# Side-chain chemistry of a minibinder against a tail assembly chaperone

The site considered here, on a tail assembly chaperone from Kitasatospora cheerisanensis KCTC 2395, poses a mixed chemical problem. Its largely helical surface sets aliphatic side chains beside amides and charges of both signs, so a binder must cover nonpolar area without leaving polar groups buried and unpaired. All structures and outcomes below are computed, and the score that compares designs reflects no laboratory measurement.

Target sequence: MTNTPVSLAGLMQEAEQTYTGLPIELRAGGTATLLNPVMLDDETREHAVELMAALDAADGTSIGDQVDAVRTALVSVADDQDAVHEEIRDWPVPALLLVLQHYMKAVQLGEASSSSS

Starting minibinder, 84 residues: SKKKFNFISIVMILARAIEKGDEEGEEELEEVLKYGNPEDLEEAFELAAEMIVLAGKINEEIRERLKSIYEKIVKYVEEKKKEQ

The binder initially meets the target through two helices and the adjoining loops. Its first helix and the preceding loop span the target's Leu55, Gln66, Leu97 and Lys105, while its third helix lies over the target's Pro94. Each step mutates the running best, at first the starting design, and is compared with it.

## Arg16 to Tyr and Glu24 to Asn

Changing Arg16 to Tyr and Glu24 to Asn is predicted to be neutral, and neither is kept. Position 16, in the first helix, only grazes the target's Gln101 with either side chain, and position 24 has no stable contact. Binder Ile8 loses its packing on target Val70 at no evident cost.

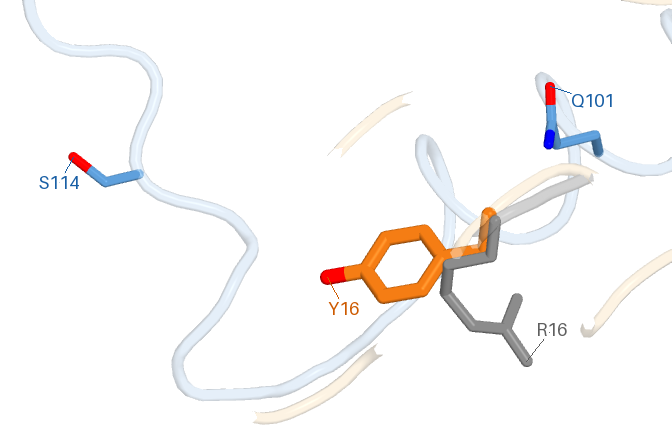
Arg16 to Tyr, with the old side chain gray, the new one orange, and target Gln101 and Ser114 blue. These views use one predicted model apiece and draw its polar contacts as dashes; the discussion ignores those that don't recur across predictions.

## Lys4 to Pro, Ile8 to Val and Met12 to Phe

The variant with Lys4 to Pro, Ile8 to Val and Met12 to Phe is inferior by the score. In the first helix, Val8 keeps the backbone hydrogen bond to target Gln66 but loses isoleucine's packing on Gln66, Val70 and Leu97. Phe12 adds target Leu97 to methionine's partners, Leu100 and Gln101, while position 4 stays out of contact. Lost packing may explain the decline, but no mutation is isolated.

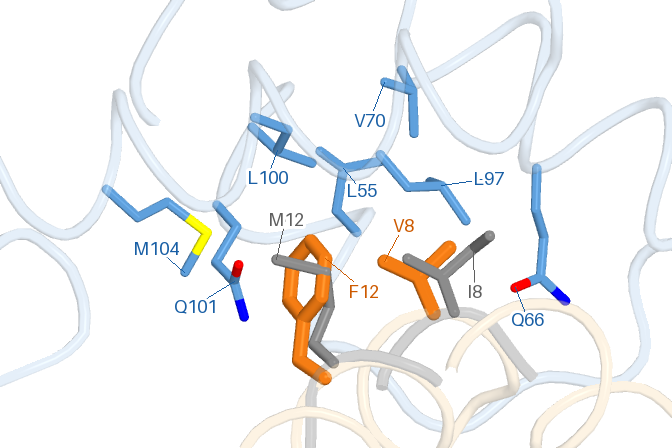
Ile8 to Val and Met12 to Phe, with target Gln66, Val70, Leu97, Leu100 and Gln101.

## Ile8 to Ser

Ile8 to Ser is predicted to be severely damaging, and the binder can no longer be placed reliably. Serine is small and polar, and probably cannot replace the hydrocarbon that isoleucine presses against target Val70 and Leu97.

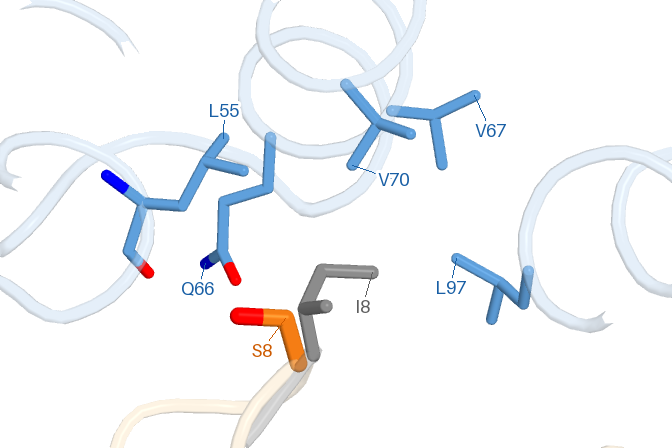
Ile8 to Ser, overlaid on the earlier pose, with target Gln66, Val70 and Leu97.

## Met12 to Gln and Glu28 to Arg

Together, Met12 to Gln and Glu28 to Arg are predicted to be deleterious. Gln12 gives up packing on target Leu100 and Gln101 for a hydrogen bond to the backbone of Leu97, plausibly a poor trade. Binder Ile8 also leaves target Val70, and position 28 remains off the interface.

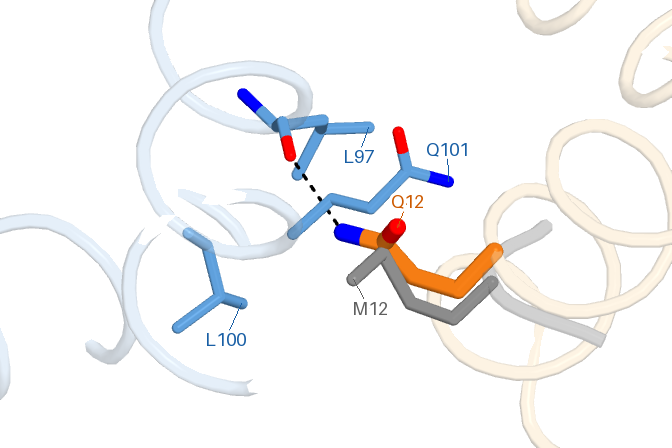
Met12 to Gln, with target Leu97, Leu100 and Gln101.

## Asn6 to Asp

With Asn6 changed to Asp, the design is far inferior by the score and its binding mode becomes uncertain. Asn6, in the loop before the first helix, hydrogen-bonds to the backbone of target Leu55 and Ala57. Aspartate has a similar shape but no side-chain donor, and its charge is likely unwelcome beside target Asp56.

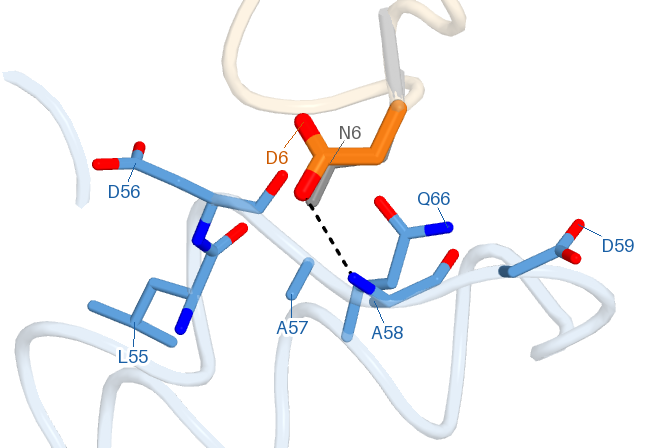
Asn6 to Asp, with target Leu55, Asp56, Ala57 and Gln66.

## Asn6 to Ser and Lys82 to Ala

Asn6 to Ser with Lys82 to Ala is predicted to be beneficial, and this variant becomes the running best. Ser6 keeps the bond to the target's Leu55 backbone, loses the Ala57 bond and Gln66 packing, and rests on Asp56, to which binder Ser9 now hydrogen-bonds. A compact, uncharged donor may suit this loop, although a contribution from Ala82, away from the interface, cannot be excluded.

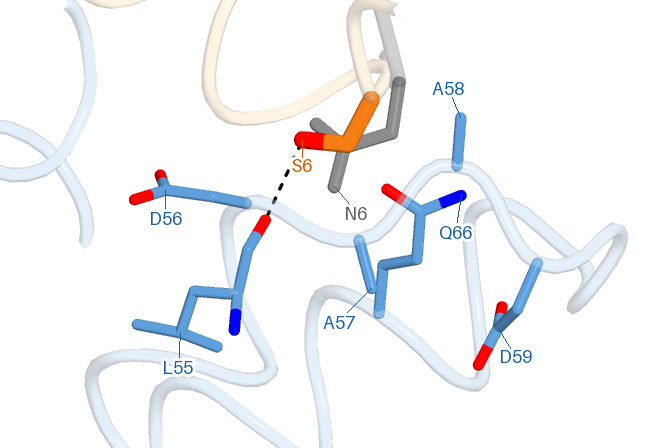
Asn6 to Ser, with target Leu55, Asp56, Ala57 and Gln66.

## Phe7 to Met, Ile8 to Val and Glu43 to Leu

Combining Phe7 to Met, Ile8 to Val and Glu43 to Leu is predicted to be deleterious. Met7 still packs on target Ile63, Val8 this time retains all of isoleucine's partners, and Leu43 loses only a marginal touch on Ile63. Binder Ser6 shifts from target Asp56 to Ala58. These contacts offer no clear explanation.

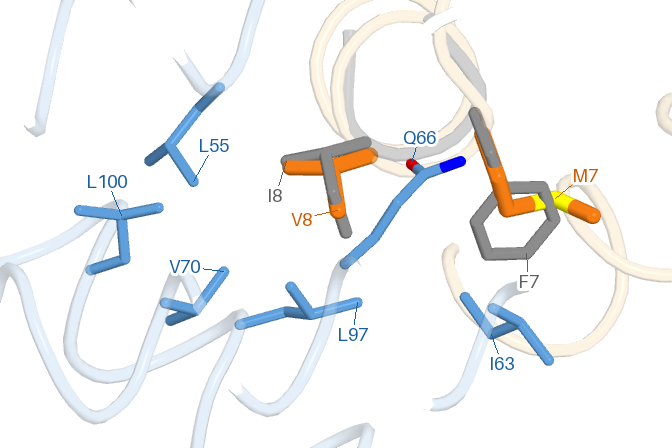
Phe7 to Met and Ile8 to Val, with target Ile63, Gln66, Val70 and Leu97.

## Val11 to Leu and Glu19 to Ser

Val11 to Leu with Glu19 to Ser is predicted to be highly damaging, leaving no trustworthy model of the complex. In the running best, Val11 packs on target Leu97, whereas Glu19 only brushes Gln101 and Lys105. Crowding by the larger leucine is plausible, but the lost negative charge could also matter.

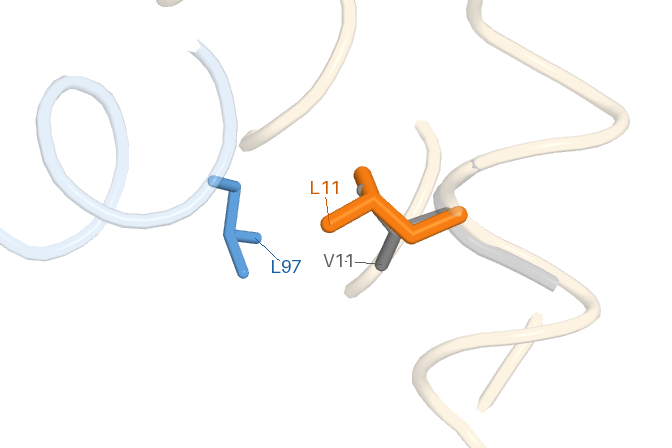
Val11 to Leu, overlaid on the earlier pose, with target Leu97.

## Glu28 to Gln, Glu50 to Tyr and Lys57 to Tyr

Glu28 to Gln, Glu50 to Tyr and Lys57 to Tyr yield a design far inferior by the score. Tyr50, in the third helix, packs on target Pro94 as glutamate does. Tyr57, in the following loop, gains slight contact with target His102 and Lys105, and position 28 touches nothing. The contacts leave so large a decline unexplained.

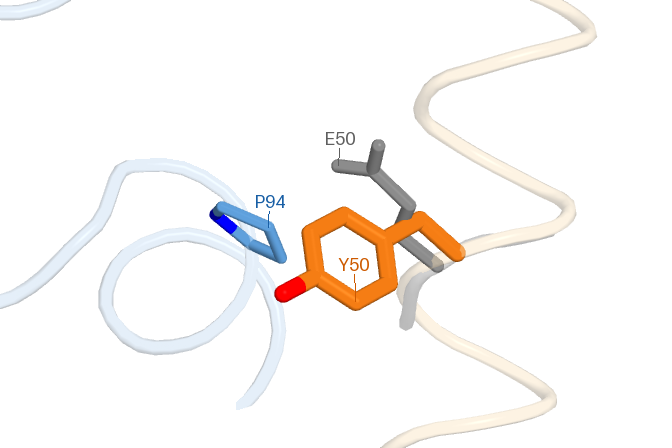
Glu50 to Tyr, with target Pro94.

## Met12 to Leu

Met12 to Leu alone is predicted to be deleterious. Methionine packs on target Leu100 and Gln101, whereas leucine merely skims these and Leu97 and Met104. Binder Ser6 also loses its packing on target Asp56. Since the phenylalanine and glutamine variants rank lower too, this position seems to favor a long, flexible, nonpolar chain.

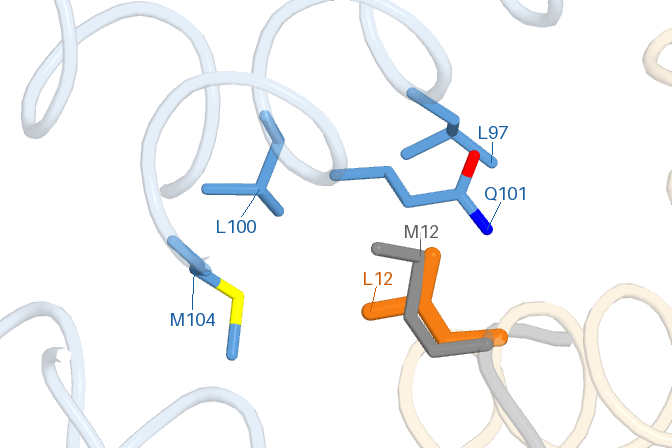
Met12 to Leu, with target Leu97, Leu100, Gln101 and Met104.

## Lys3 to Glu and Ile8 to Gln

Changing Lys3 to Glu and Ile8 to Gln is predicted to be strongly deleterious, and no convincing binding mode emerges. Lys3 has no lasting target contact, so suspicion falls on the amide introduced beside target Val70 and Leu97. This agrees with the serine result at position 8.

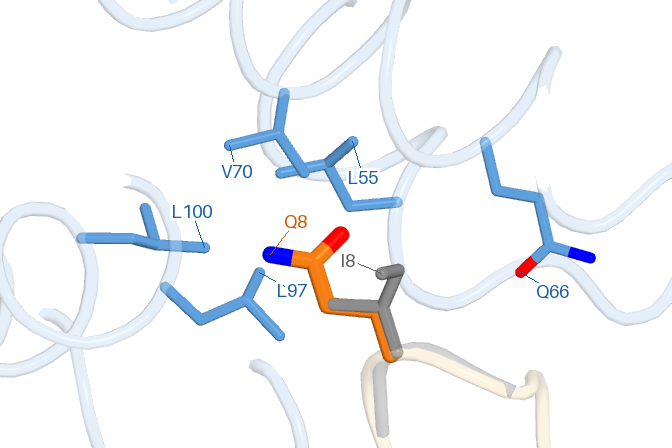
Ile8 to Gln, overlaid on the earlier pose, with target Gln66, Val70 and Leu97.

## Leu47 to Thr

Leu47 to Thr is predicted to be advantageous and is carried forward. This third-helix residue loses target Val93 but keeps Pro94. Elsewhere, binder Met12 gains target Leu97 and binder Leu54 loses Leu98. A smaller side chain may let the helices settle differently, though the contacts alone do not account for the gain.

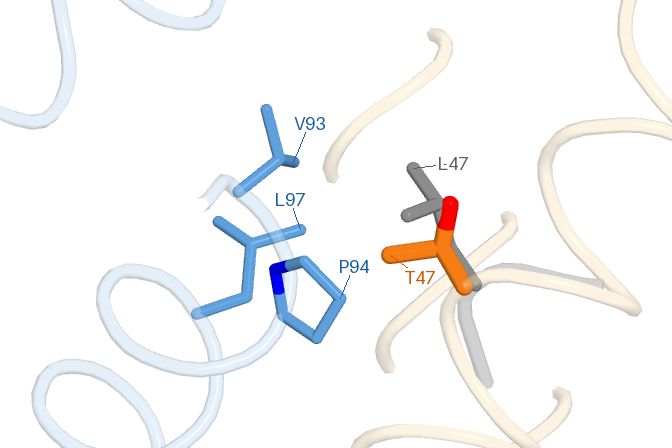
Leu47 to Thr, with target Val93, Pro94 and Leu97.

## Phe5 to Pro

Phe5 to Pro is predicted to be tolerated, leaving the running best unchanged. Both loop residues only graze the target around Ala58. Binder Lys4 and Ser6 gain hydrogen bonds to the backbone of target Ala58 and Asp56, respectively, while binder Ser9 loses its bond to Asp56, changes that may offset one another.

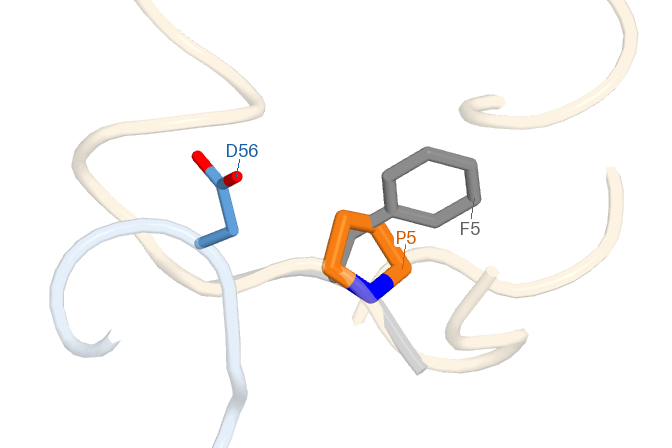
Phe5 to Pro, with target Asp56.

## Asn37 to Lys and Glu83 to Ala

The score is essentially unmoved by Asn37 to Lys and Glu83 to Ala, and neither is adopted. These positions, in a loop and the fourth helix, have no persistent target contact before or after.

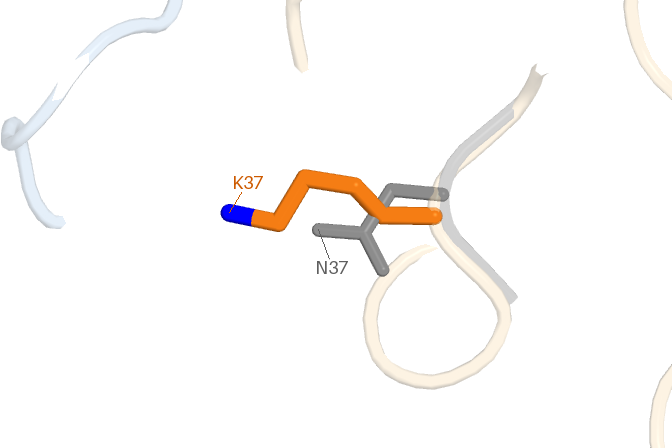
Asn37 to Lys, with no target residue near enough to draw.

## Ser9 to Lys, Arg16 to Glu and Glu27 to Arg

Ser9 to Lys, Arg16 to Glu and Glu27 to Arg give a design superior by the score, which becomes the running best. Lys9 replaces serine's hydrogen bond to target Asp56 with packing and a salt bridge. Where Arg16 has no stable contact, Glu16 hydrogen-bonds to target Gln101 and forms a salt bridge with Lys105. Arg27 stays off the interface, and binder Lys4 and Ser6 gain bonds to the target's backbone. Matching charges along the first helix is the likely benefit, but the credit cannot be divided.

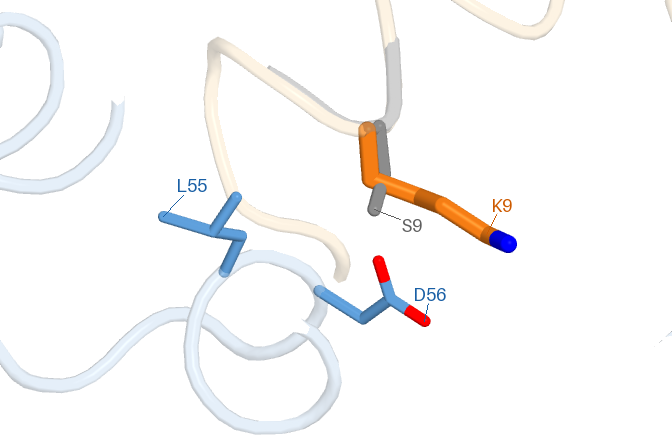
Ser9 to Lys, with target Leu55 and Asp56.

## Val11 to Ile and Met51 to Thr

Val11 to Ile with Met51 to Thr is predicted to be severely damaging, and the binder's placement becomes unreliable. Both original residues pack on target Leu97, and Met51, from the third helix, also covers Pro94 and Gln101. Threonine may be too short for this span, or isoleucine, like leucine, too large at position 11.

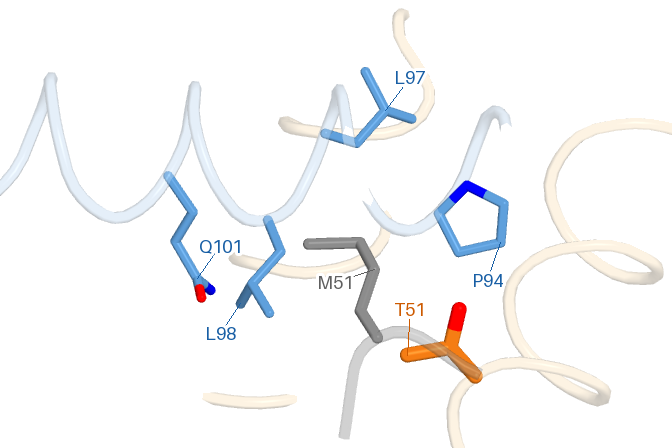
Met51 to Thr, overlaid on the earlier pose, with target Pro94, Leu97, Leu98 and Gln101.

## Lys9 to Phe

For Lys9 to Phe the prediction is strongly deleterious, with no dependable bound arrangement. Phenylalanine cannot form lysine's salt bridge to target Asp56. Because uncharged serine is accommodated here, setting a bulky nonpolar ring against the carboxylate probably adds to the harm.

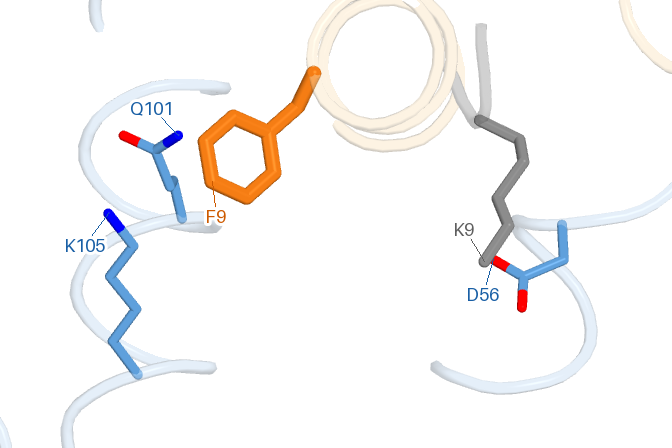
Lys9 to Phe, overlaid on the earlier pose, with target Asp56, Gln101 and Lys105.

## Lys3 to Ser, Phe5 to Trp and Glu43 to Phe

Lys3 to Ser, Phe5 to Trp and Glu43 to Phe are jointly predicted to be neutral and are not retained. Ser3 loses a faint contact with target Ala57, and Trp5, like phenylalanine, only brushes Asp56 and Ala58. Phe43 packs on target Ile63, which glutamate merely grazes, without net benefit.

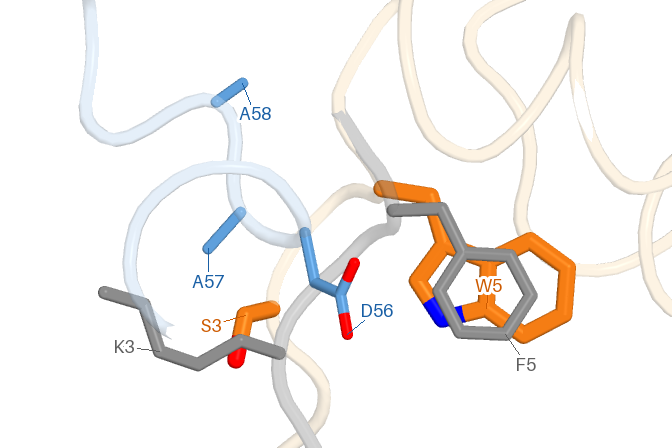
Lys3 to Ser and Phe5 to Trp, with target Asp56, Ala57 and Ala58.

## The resulting design

The best design overall carries Asn6 to Ser, Ser9 to Lys, Arg16 to Glu, Glu27 to Arg, Leu47 to Thr and Lys82 to Ala. It is far superior to the start by the score, and its interface is predicted with confidence.

Final sequence: SKKKFSFIKIVMILAEAIEKGDEEGERELEEVLKYGNPEDLEEAFETAAEMIVLAGKINEEIRERLKSIYEKIVKYVEEKKAEQ

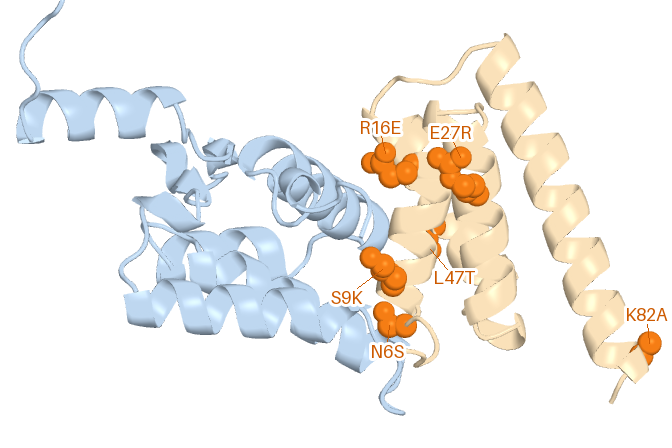
The final complex, with the target pale blue, the binder pale orange and side chains that differ from the start as orange spheres.

## What the target asks of a binder

The predictions favor a closely fitted nonpolar center. Binder Ile8 covers target Val70 and Leu97, and flexible Met12 covers Leu100 and Gln101. Binder Val11 and Met51 converge on target Leu97, and Phe7 rests on Ile63, though these three are only changed alongside other mutations. Over target Pro94, threonine is preferred to leucine at binder position 47.

Around this center, the predictions favor complementary polar groups: a small neutral donor at binder position 6 for the target's Leu55 and Asp56 backbone, lysine at 9 for Asp56, and glutamate at 16 for Gln101 and Lys105. Binder position 5 accepts varied side chains. The changes to avoid are a polar residue at position 8, leucine at 12, aspartate at 6 and phenylalanine at 9, and, more tentatively, enlarging Val11 or shortening Met51.